Mutating a minibinder against a TACK group nucleotidyl transferase domain protein

The target is a polymerase nucleotidyl transferase domain-containing protein from the TACK group.

Target sequence: MTSSITVESVILFDSYARNQHGEWSDIDVLVISDKFENMNILERFRLMMEYKVGKIQAFAYTYRELVSMVKKGNPLALSALIEGKPLFLSSRVKRLIERAKQNYYRIGRTWHSK

Starting binder: NNNSEEELRRLRIFIAAIIIGALYLQKRKNGASEEILRELRSEFEDLAEEVEDDPGFRKALERMEELMQ

The predicted pose of the binder on its target:
Amino acid sequence: MTSSITVESVILFDSYARNQHGEWSDIDVLVISDKFENMNILERFRLMMEYKVGKIQAFAYTYRELVSMVKKGNPLALSALIEGKPLFLSSRVKRLIERAKQNYYRIGRTWHSK
Amino acid sequence: NNNSEEELRRLRIFIAAIIIGALYLQKRKNGASEEILRELRSEFEDLAEEVEDDPGFRKALERMEELMQ
């Protein structure tokens, strides 16, 4: 069986979220991988927190979760997809970005559906 | 099963490299010393070397390295 690509997208973005000390970073990380499918929230948190350095926050989701977040207008997903700087994008995440840009826009701190 | 654990171990190393690269970018933007930036770059390079043979990681690592230039 051929190994699949472990990570399908990585995006740098400003989440506008504060960490547990009330601090935030203007550069945070979104990682998209279906390898997260069988990890619960605590397992994903531990994976990302093993390398917590400074104020950087890292967020881990599967593709299906990302699609659901976009459909619901989740601000973290929209900020990453619409305003983020991608390091690597799969074709399907690239199409999801295009859909998100067609369906949402920002006024101030608030996302609105078109 | 052993392949799954190795994949997760490599995923951890990749995520750590990306996080260190992001920290480098943040520290440089905030005026950190050359010593701090050199240490962060060295740590990024050590982590990236362990996993850059994977074509799925290589593109993201190369893009991060470009930004860190």

All structures and outcomes here are predicted rather than measured, and real binding may differ.

Problem: What happens when binder Ile15, in the first helix, goes to Leu and Leu67, in the third, to Pro?

Solution: Predicted affinity falls sharply. Leu15 keeps target Leu47 but trades Met48 for Phe36, while Pro67 loses target Lys85. Proline may disrupt the helix, though the two effects cannot be separated.

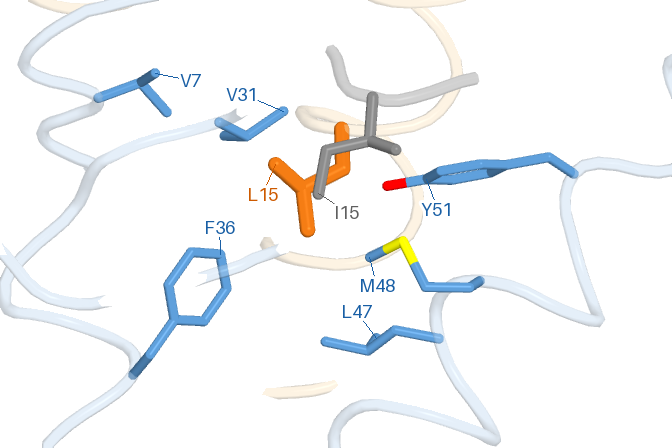
Ile15 to Leu, with the old side chain gray, the new one orange, and target residues including Phe36, Leu47 and Met48 blue. Dashes in these pictures mark polar contacts in a single prediction; the text follows the consensus of the predictions, so the two can differ.

Problem: How does the binder fare with Leu11 to Lys and Phe14 to Tyr in its first helix?

Solution: It comes out far behind in the prediction. Leu11 originally touches target Phe36, and Phe14 target Val7 and Val10, but the variant cannot be placed reliably. Charge and a hydroxyl probably suit this nonpolar patch poorly.

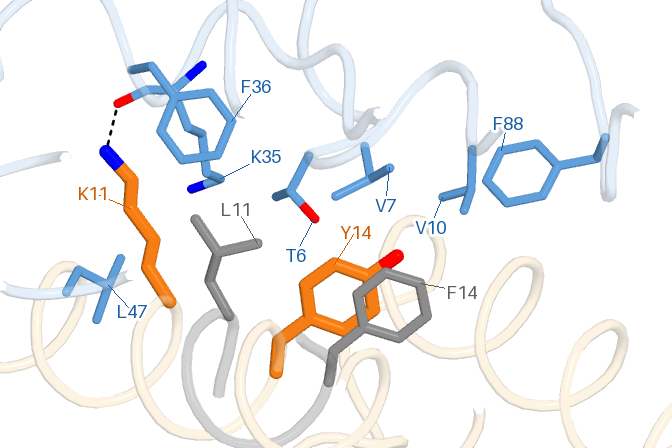
Leu11 to Lys and Phe14 to Tyr, with target Val7, Val10 and Phe36.

Problem: What does Gln26 to Met do, late in the binder's first helix?

Solution: Computed binding goes down. Methionine reaches target Ile27 but gives up Ile56 and the hydrogen bond to Ser25. Binder Lys29 also loses its salt bridge to target Asp26, suggesting that polar contacts matter at this edge.

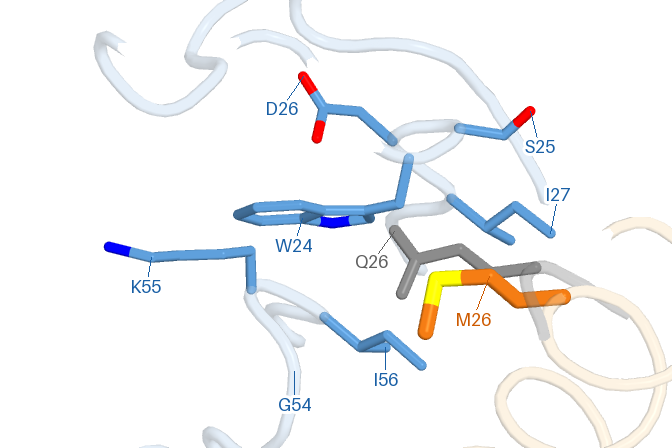
Gln26 to Met, with target Ser25, Asp26 and Ile27.

Problem: What follows from binder Ile19 to Trp in the first helix and Phe57 to Ala in the third?

Solution: The pair is predicted to weaken binding greatly. Trp19 keeps target Ile56 and Ala58, adding Met48, Tyr51, Lys52 and a hydrogen bond to the Val53 backbone. Ala57 loses target Thr6 and Val7 and only grazes Ile5. The missing ring may outweigh the gains, or tryptophan may be too bulky.

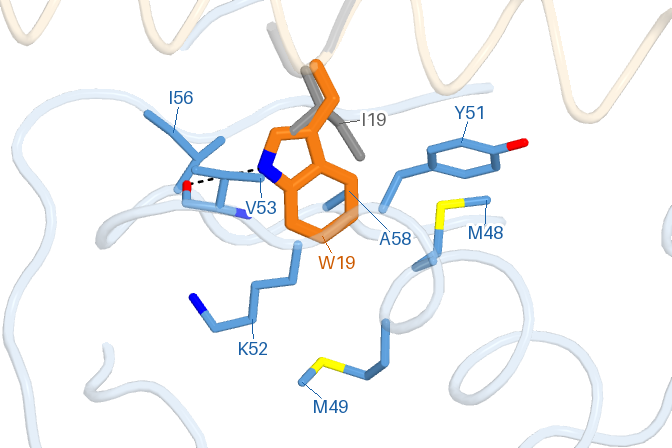
Ile19 to Trp, with target Met48, Tyr51, Val53 and Ile56.

Problem: What if binder Leu23 goes to Phe in the first helix and Met64 to His in the third?

Solution: The variant is far inferior by the score. Phe23 retains target Val53 and Ile56 and adds Gly54, but His64 loses methionine's hold on target Leu12 and Leu87. A polar ring plausibly fits those leucines poorly.

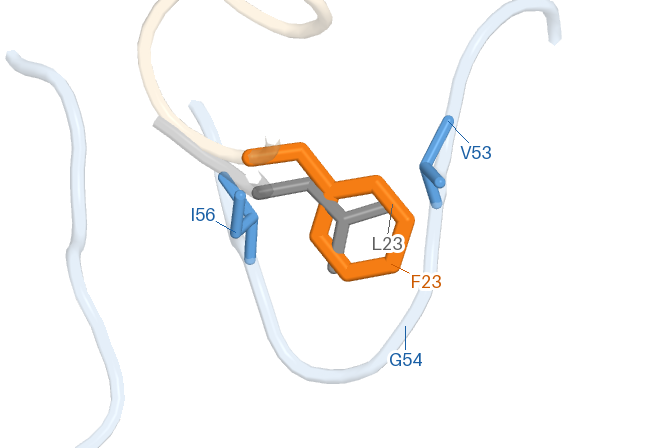
Leu23 to Phe, with target Val53, Gly54 and Ile56.

Problem: How do binder Leu11 to Asn and Phe57 to Tyr perform together?

Solution: Predicted affinity falls. Asn11 keeps target Phe36, adds Met39 and hydrogen bonds to the Lys35 backbone, while Tyr57 trades target Thr6 for Lys35. The binder shifts and its Glu7 loses a salt bridge to target Lys35, which may offset the new contacts.

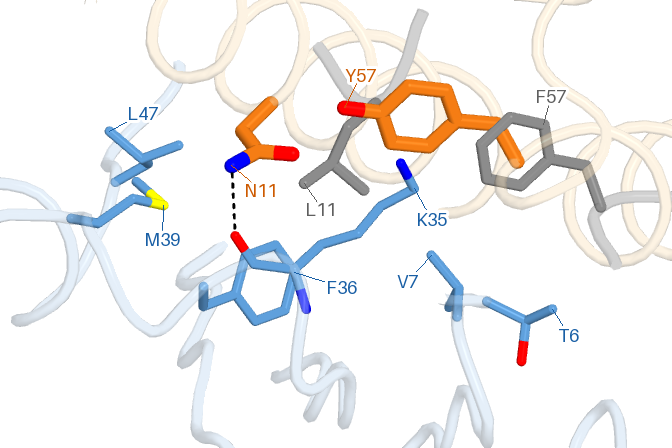
Leu11 to Asn and Phe57 to Tyr, with target Val7, Lys35 and Phe36.

Problem: What is the effect of Glu52 to Leu in a binder loop?

Solution: Predicted affinity rises, and this variant becomes the running best. Neither residue has a stable contact with the target, so contacts do not explain the gain.

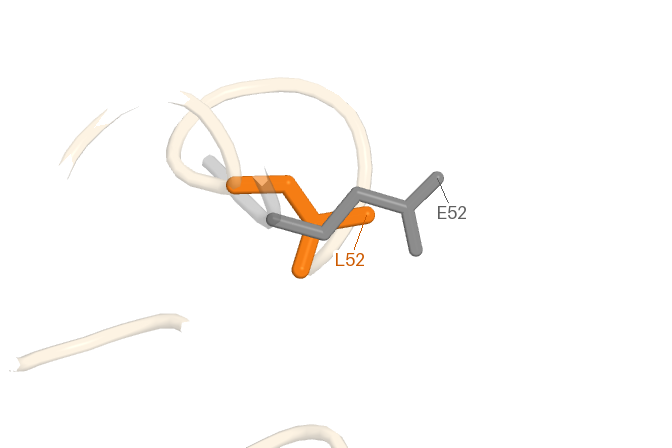
Glu52 to Leu, with no target residue near enough to draw.

Problem: With Leu52 retained, what do Arg12 to Ser and Ile15 to Arg do in the binder's first helix?

Solution: Computed binding goes down steeply. Ser12 loses target Leu47, Tyr51 and the salt bridge to Glu50. Arg15 leaves target Leu47 and merely brushes Ala58. Serine is probably too short, and arginine too polar for its new surroundings.

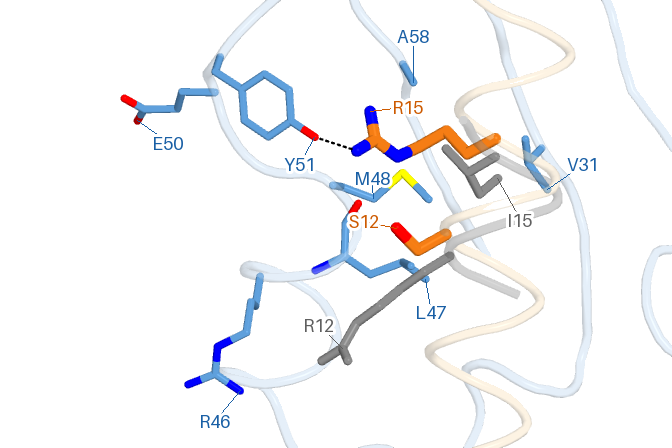
Arg12 to Ser and Ile15 to Arg, with target Leu47, Glu50 and Tyr51.

Problem: What about binder Ile19 to Met and Leu23 to Glu, a helical turn apart?

Solution: The pair comes out ahead in the prediction and joins the running best. Met19 keeps target Ile56 and Ala58 and exchanges Tyr51 for Val53. Glu23 keeps target Val53 but releases Ile56. Flexible methionine may fit better while glutamate faces water, but neither is tested alone.

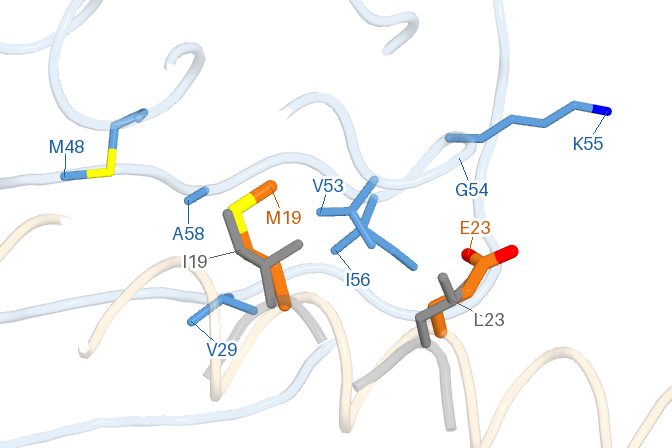
Ile19 to Met and Leu23 to Glu, with target Val53, Ile56 and Ala58.

Problem: How does Glu43 to Arg, in the binder's second helix, fare?

Solution: Predicted affinity is about the same, and the running best stands. Neither side chain engages the target steadily, which may be why reversing the charge is tolerated.

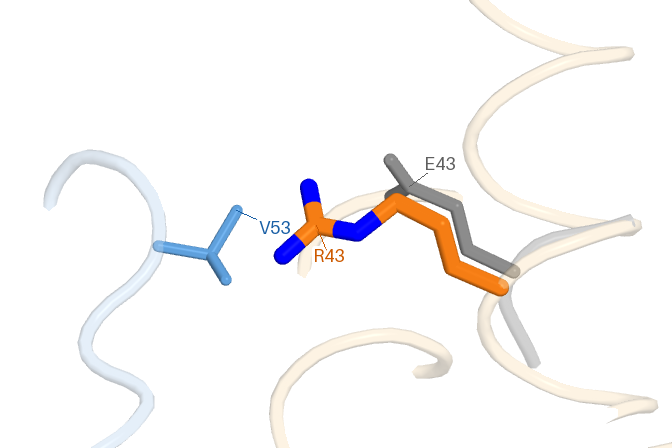
Glu43 to Arg, with target Val53.

Problem: What happens with binder Arg12 to Leu and, in a loop, Gly56 to Glu?

Solution: The variant is greatly inferior by the score. Leu12 still touches target Leu47 and Tyr51 but has no charge to complement nearby Glu50. Glu56 loses glycine's faint contacts with target Ile5, Val7 and Phe88. Binder Phe14, Ile15 and Ile18 also lose contacts, suggesting disturbed central packing.

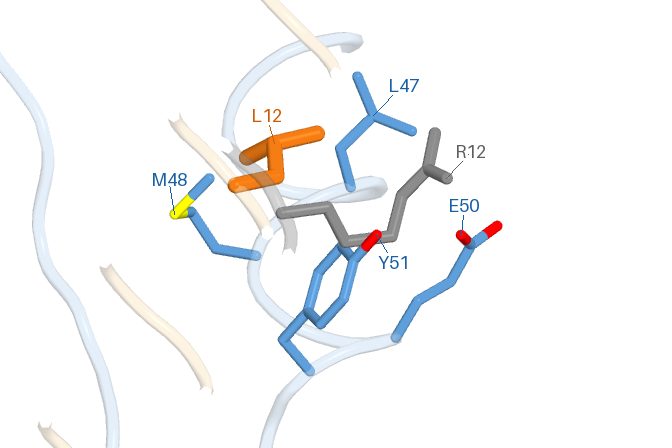
Arg12 to Leu, with target Leu47, Glu50 and Tyr51.

Problem: What if binder Gly56 to Glu comes instead with Ile20 to Thr in the first helix?

Solution: This is predicted to weaken binding. Both positions keep their marginal contacts, but binder Asp54 loses a hydrogen bond to target Thr6, and binder Ala60 leaves target Val10. Both Glu56 variants trail, so the loop may need glycine's flexibility.

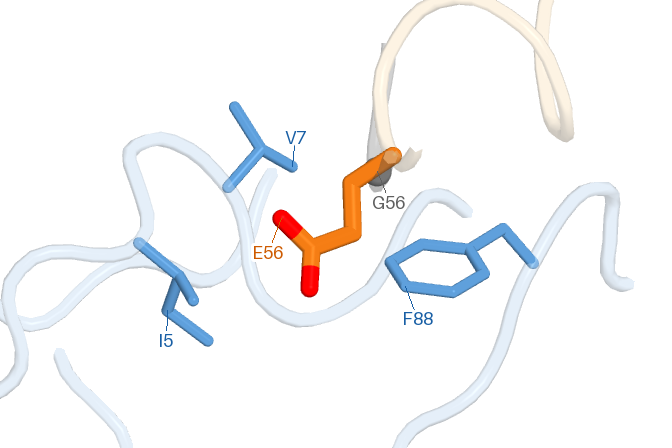
Gly56 to Glu, with target Ile5, Val7 and Phe88.

Problem: What do Ala16 to Tyr and Gln26 to Glu do in the binder's first helix?

Solution: Computed binding stays about level, and neither mutation is kept. Tyr16 adds target Val53 to Tyr51, while Glu26 remains against target Ser25 without the hydrogen bond. Gain and loss may cancel.

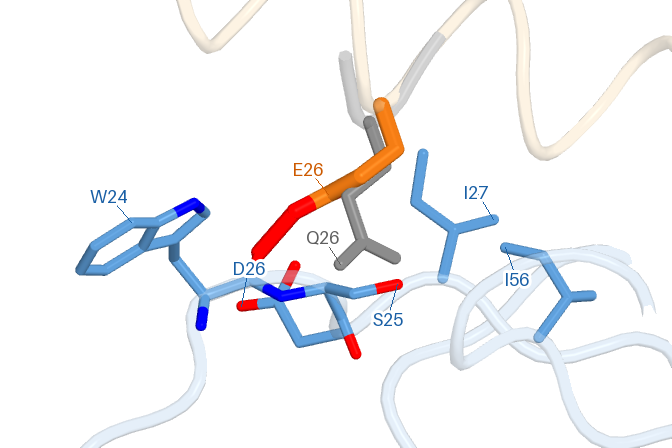
Gln26 to Glu, with target Ser25 and Asp26.

Problem: How does Arg63 to Val, in the binder's third helix, compare?

Solution: It roughly ties in the prediction, so Arg63 stays. Both residues rest on target Leu87, suggesting that this contact needs hydrocarbon more than charge.

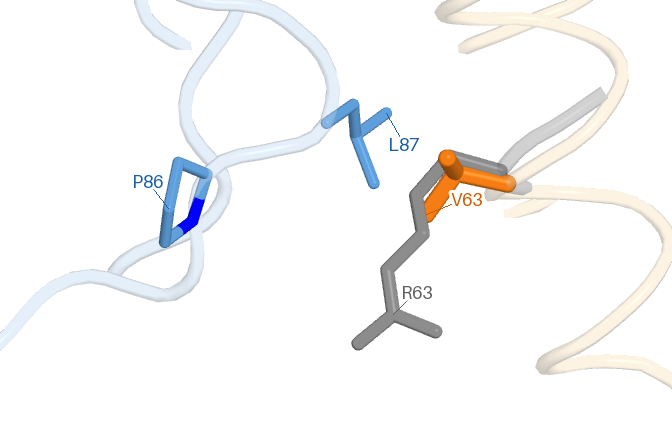
Arg63 to Val, with target Pro86 and Leu87.

Problem: What follows from Leu8 to Met and Leu11 to Phe, early in the binder's first helix?

Solution: Computed binding goes up, and both enter the running best. Leu8 only skims target Met39 and Leu47, whereas Met8 lies against target Lys35 and Met39. Phe11 keeps target Phe36 and adds Ile5, Ser33, Lys35 and Leu47. Together they seem to fill this region better, although binder Met19 trades target Ile56 for Val29.

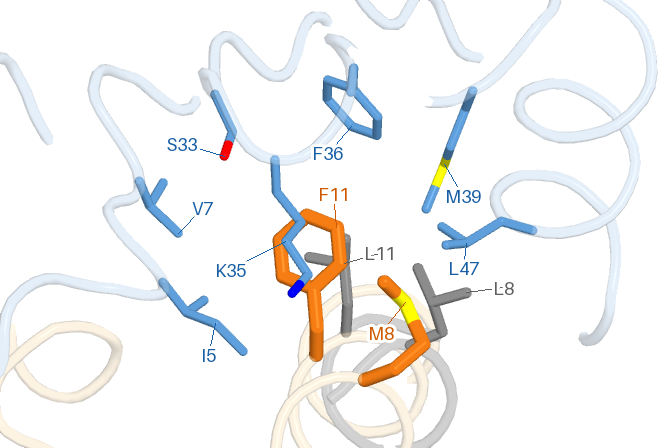
Leu8 to Met and Leu11 to Phe, with target Lys35, Phe36, Met39 and Leu47.

Problem: On this background, what does binder Gln26 to Arg do?

Solution: Predicted affinity falls. Either residue touches target Ile27, but binder Phe11 loses target Ser33 and binder Ile15 loses target Leu47, so the cost may be indirect.

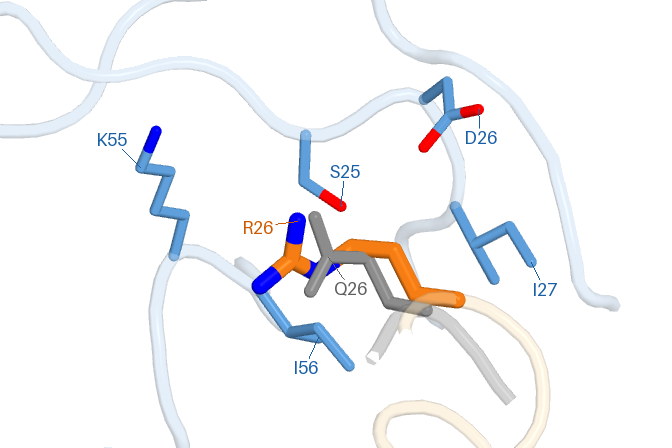
Gln26 to Arg, with target Ser25, Asp26 and Ile27.

Problem: What happens when binder Glu23 goes to Ile and Arg63 to Tyr?

Solution: The variant comes out far behind in the prediction. Ile23 adds target Ile56 to Val53, and Tyr63 adds target Phe88 to Leu87. However, binder Ile18 and Ala60 both leave target Val10, so the added packing may unseat the center.

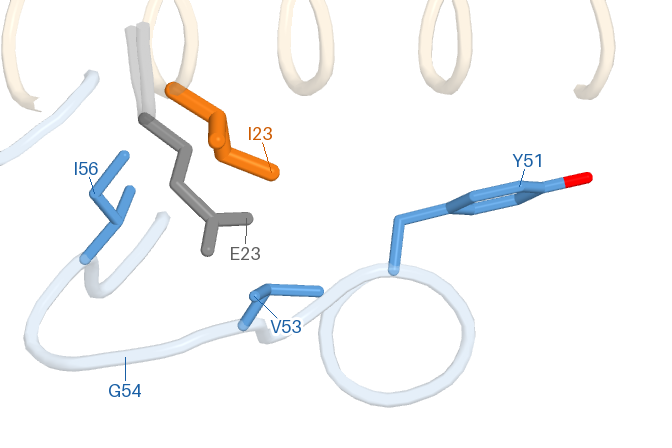
Glu23 to Ile, with target Val53 and Ile56.

Problem: What is the effect of Leu67 to Lys in the binder's third helix?

Solution: It is predicted to weaken binding markedly. The side chain moves from target Lys85 to Leu87, perhaps through charge repulsion. Binder Met64 loses target Leu12, and binder Ile18 and Ala60 lose target Val10.

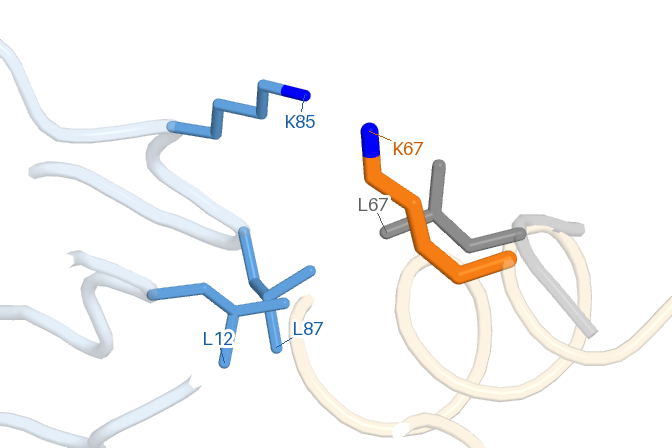
Leu67 to Lys, with target Leu12, Lys85 and Leu87.

Problem: How does Leu25 to Val, in the binder's first helix, fare?

Solution: Predicted affinity falls steeply. Leucine lightly touches target Leu12 and Ile27, whereas valine settles on Ile27, and binder Ile15, Ile18 and Gln26 all lose contacts. Valine's branching near the backbone is less suited to a helix and may alter how this one sits.

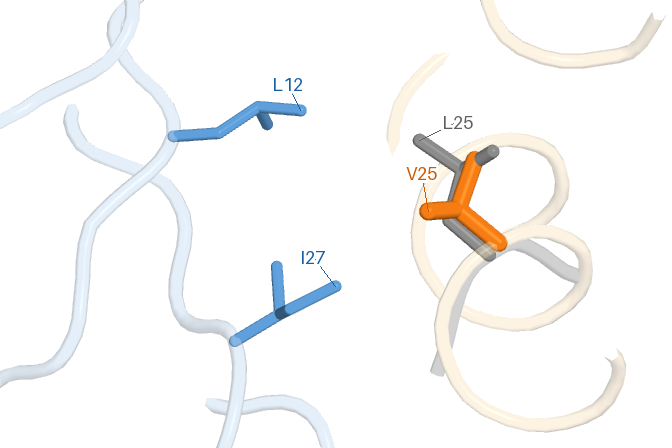
Leu25 to Val, with target Leu12 and Ile27.

The overall best carries Leu8 to Met, Leu11 to Phe, Ile19 to Met, Leu23 to Glu and Glu52 to Leu. It is far superior to the start by the score, with a confidently predicted interface.

Its sequence: NNNSEEEMRRFRIFIAAIMIGAEYLQKRKNGASEEILRELRSEFEDLAEEVLDDPGFRKALERMEELMQ

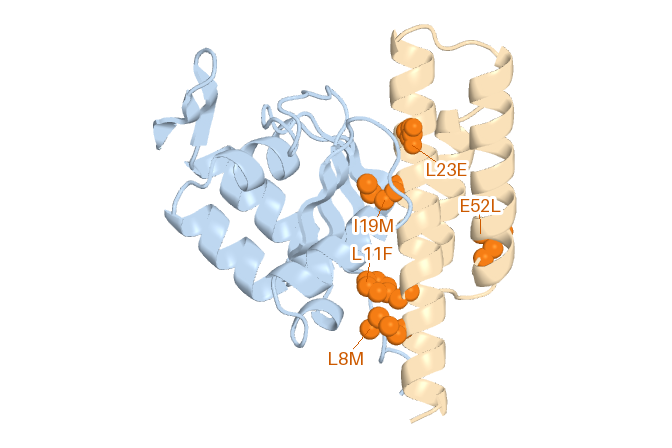
The final complex, with the target pale blue, the binder pale orange and mutated side chains as orange spheres.

The predictions favor a nonpolar face on the binder's first helix: Met8 and Phe11 around target Lys35, Phe36 and Met39, Phe14 and Ile18 on target Val10, Ile15 on target Leu47, and Met19 on target Val29 and Ala58. The third helix adds Phe57 on target Val7, Met64 on target Leu12 and Leu87, and Leu67 against target Lys85.

Around that face they favor polar binder residues: Arg12 by target Glu50, Lys29 by target Asp26, and glutamate and glutamine at binder positions 23 and 26. They also prefer leucine at 25 and 52 and glycine at 56, while tolerating arginine at 43 and valine at 63. They disfavor lysine at 67 and valine at 25. On the less certain evidence of paired mutations, they also disfavor charged or polar residues in the nonpolar face, proline in the third helix, and extra bulk that costs central packing.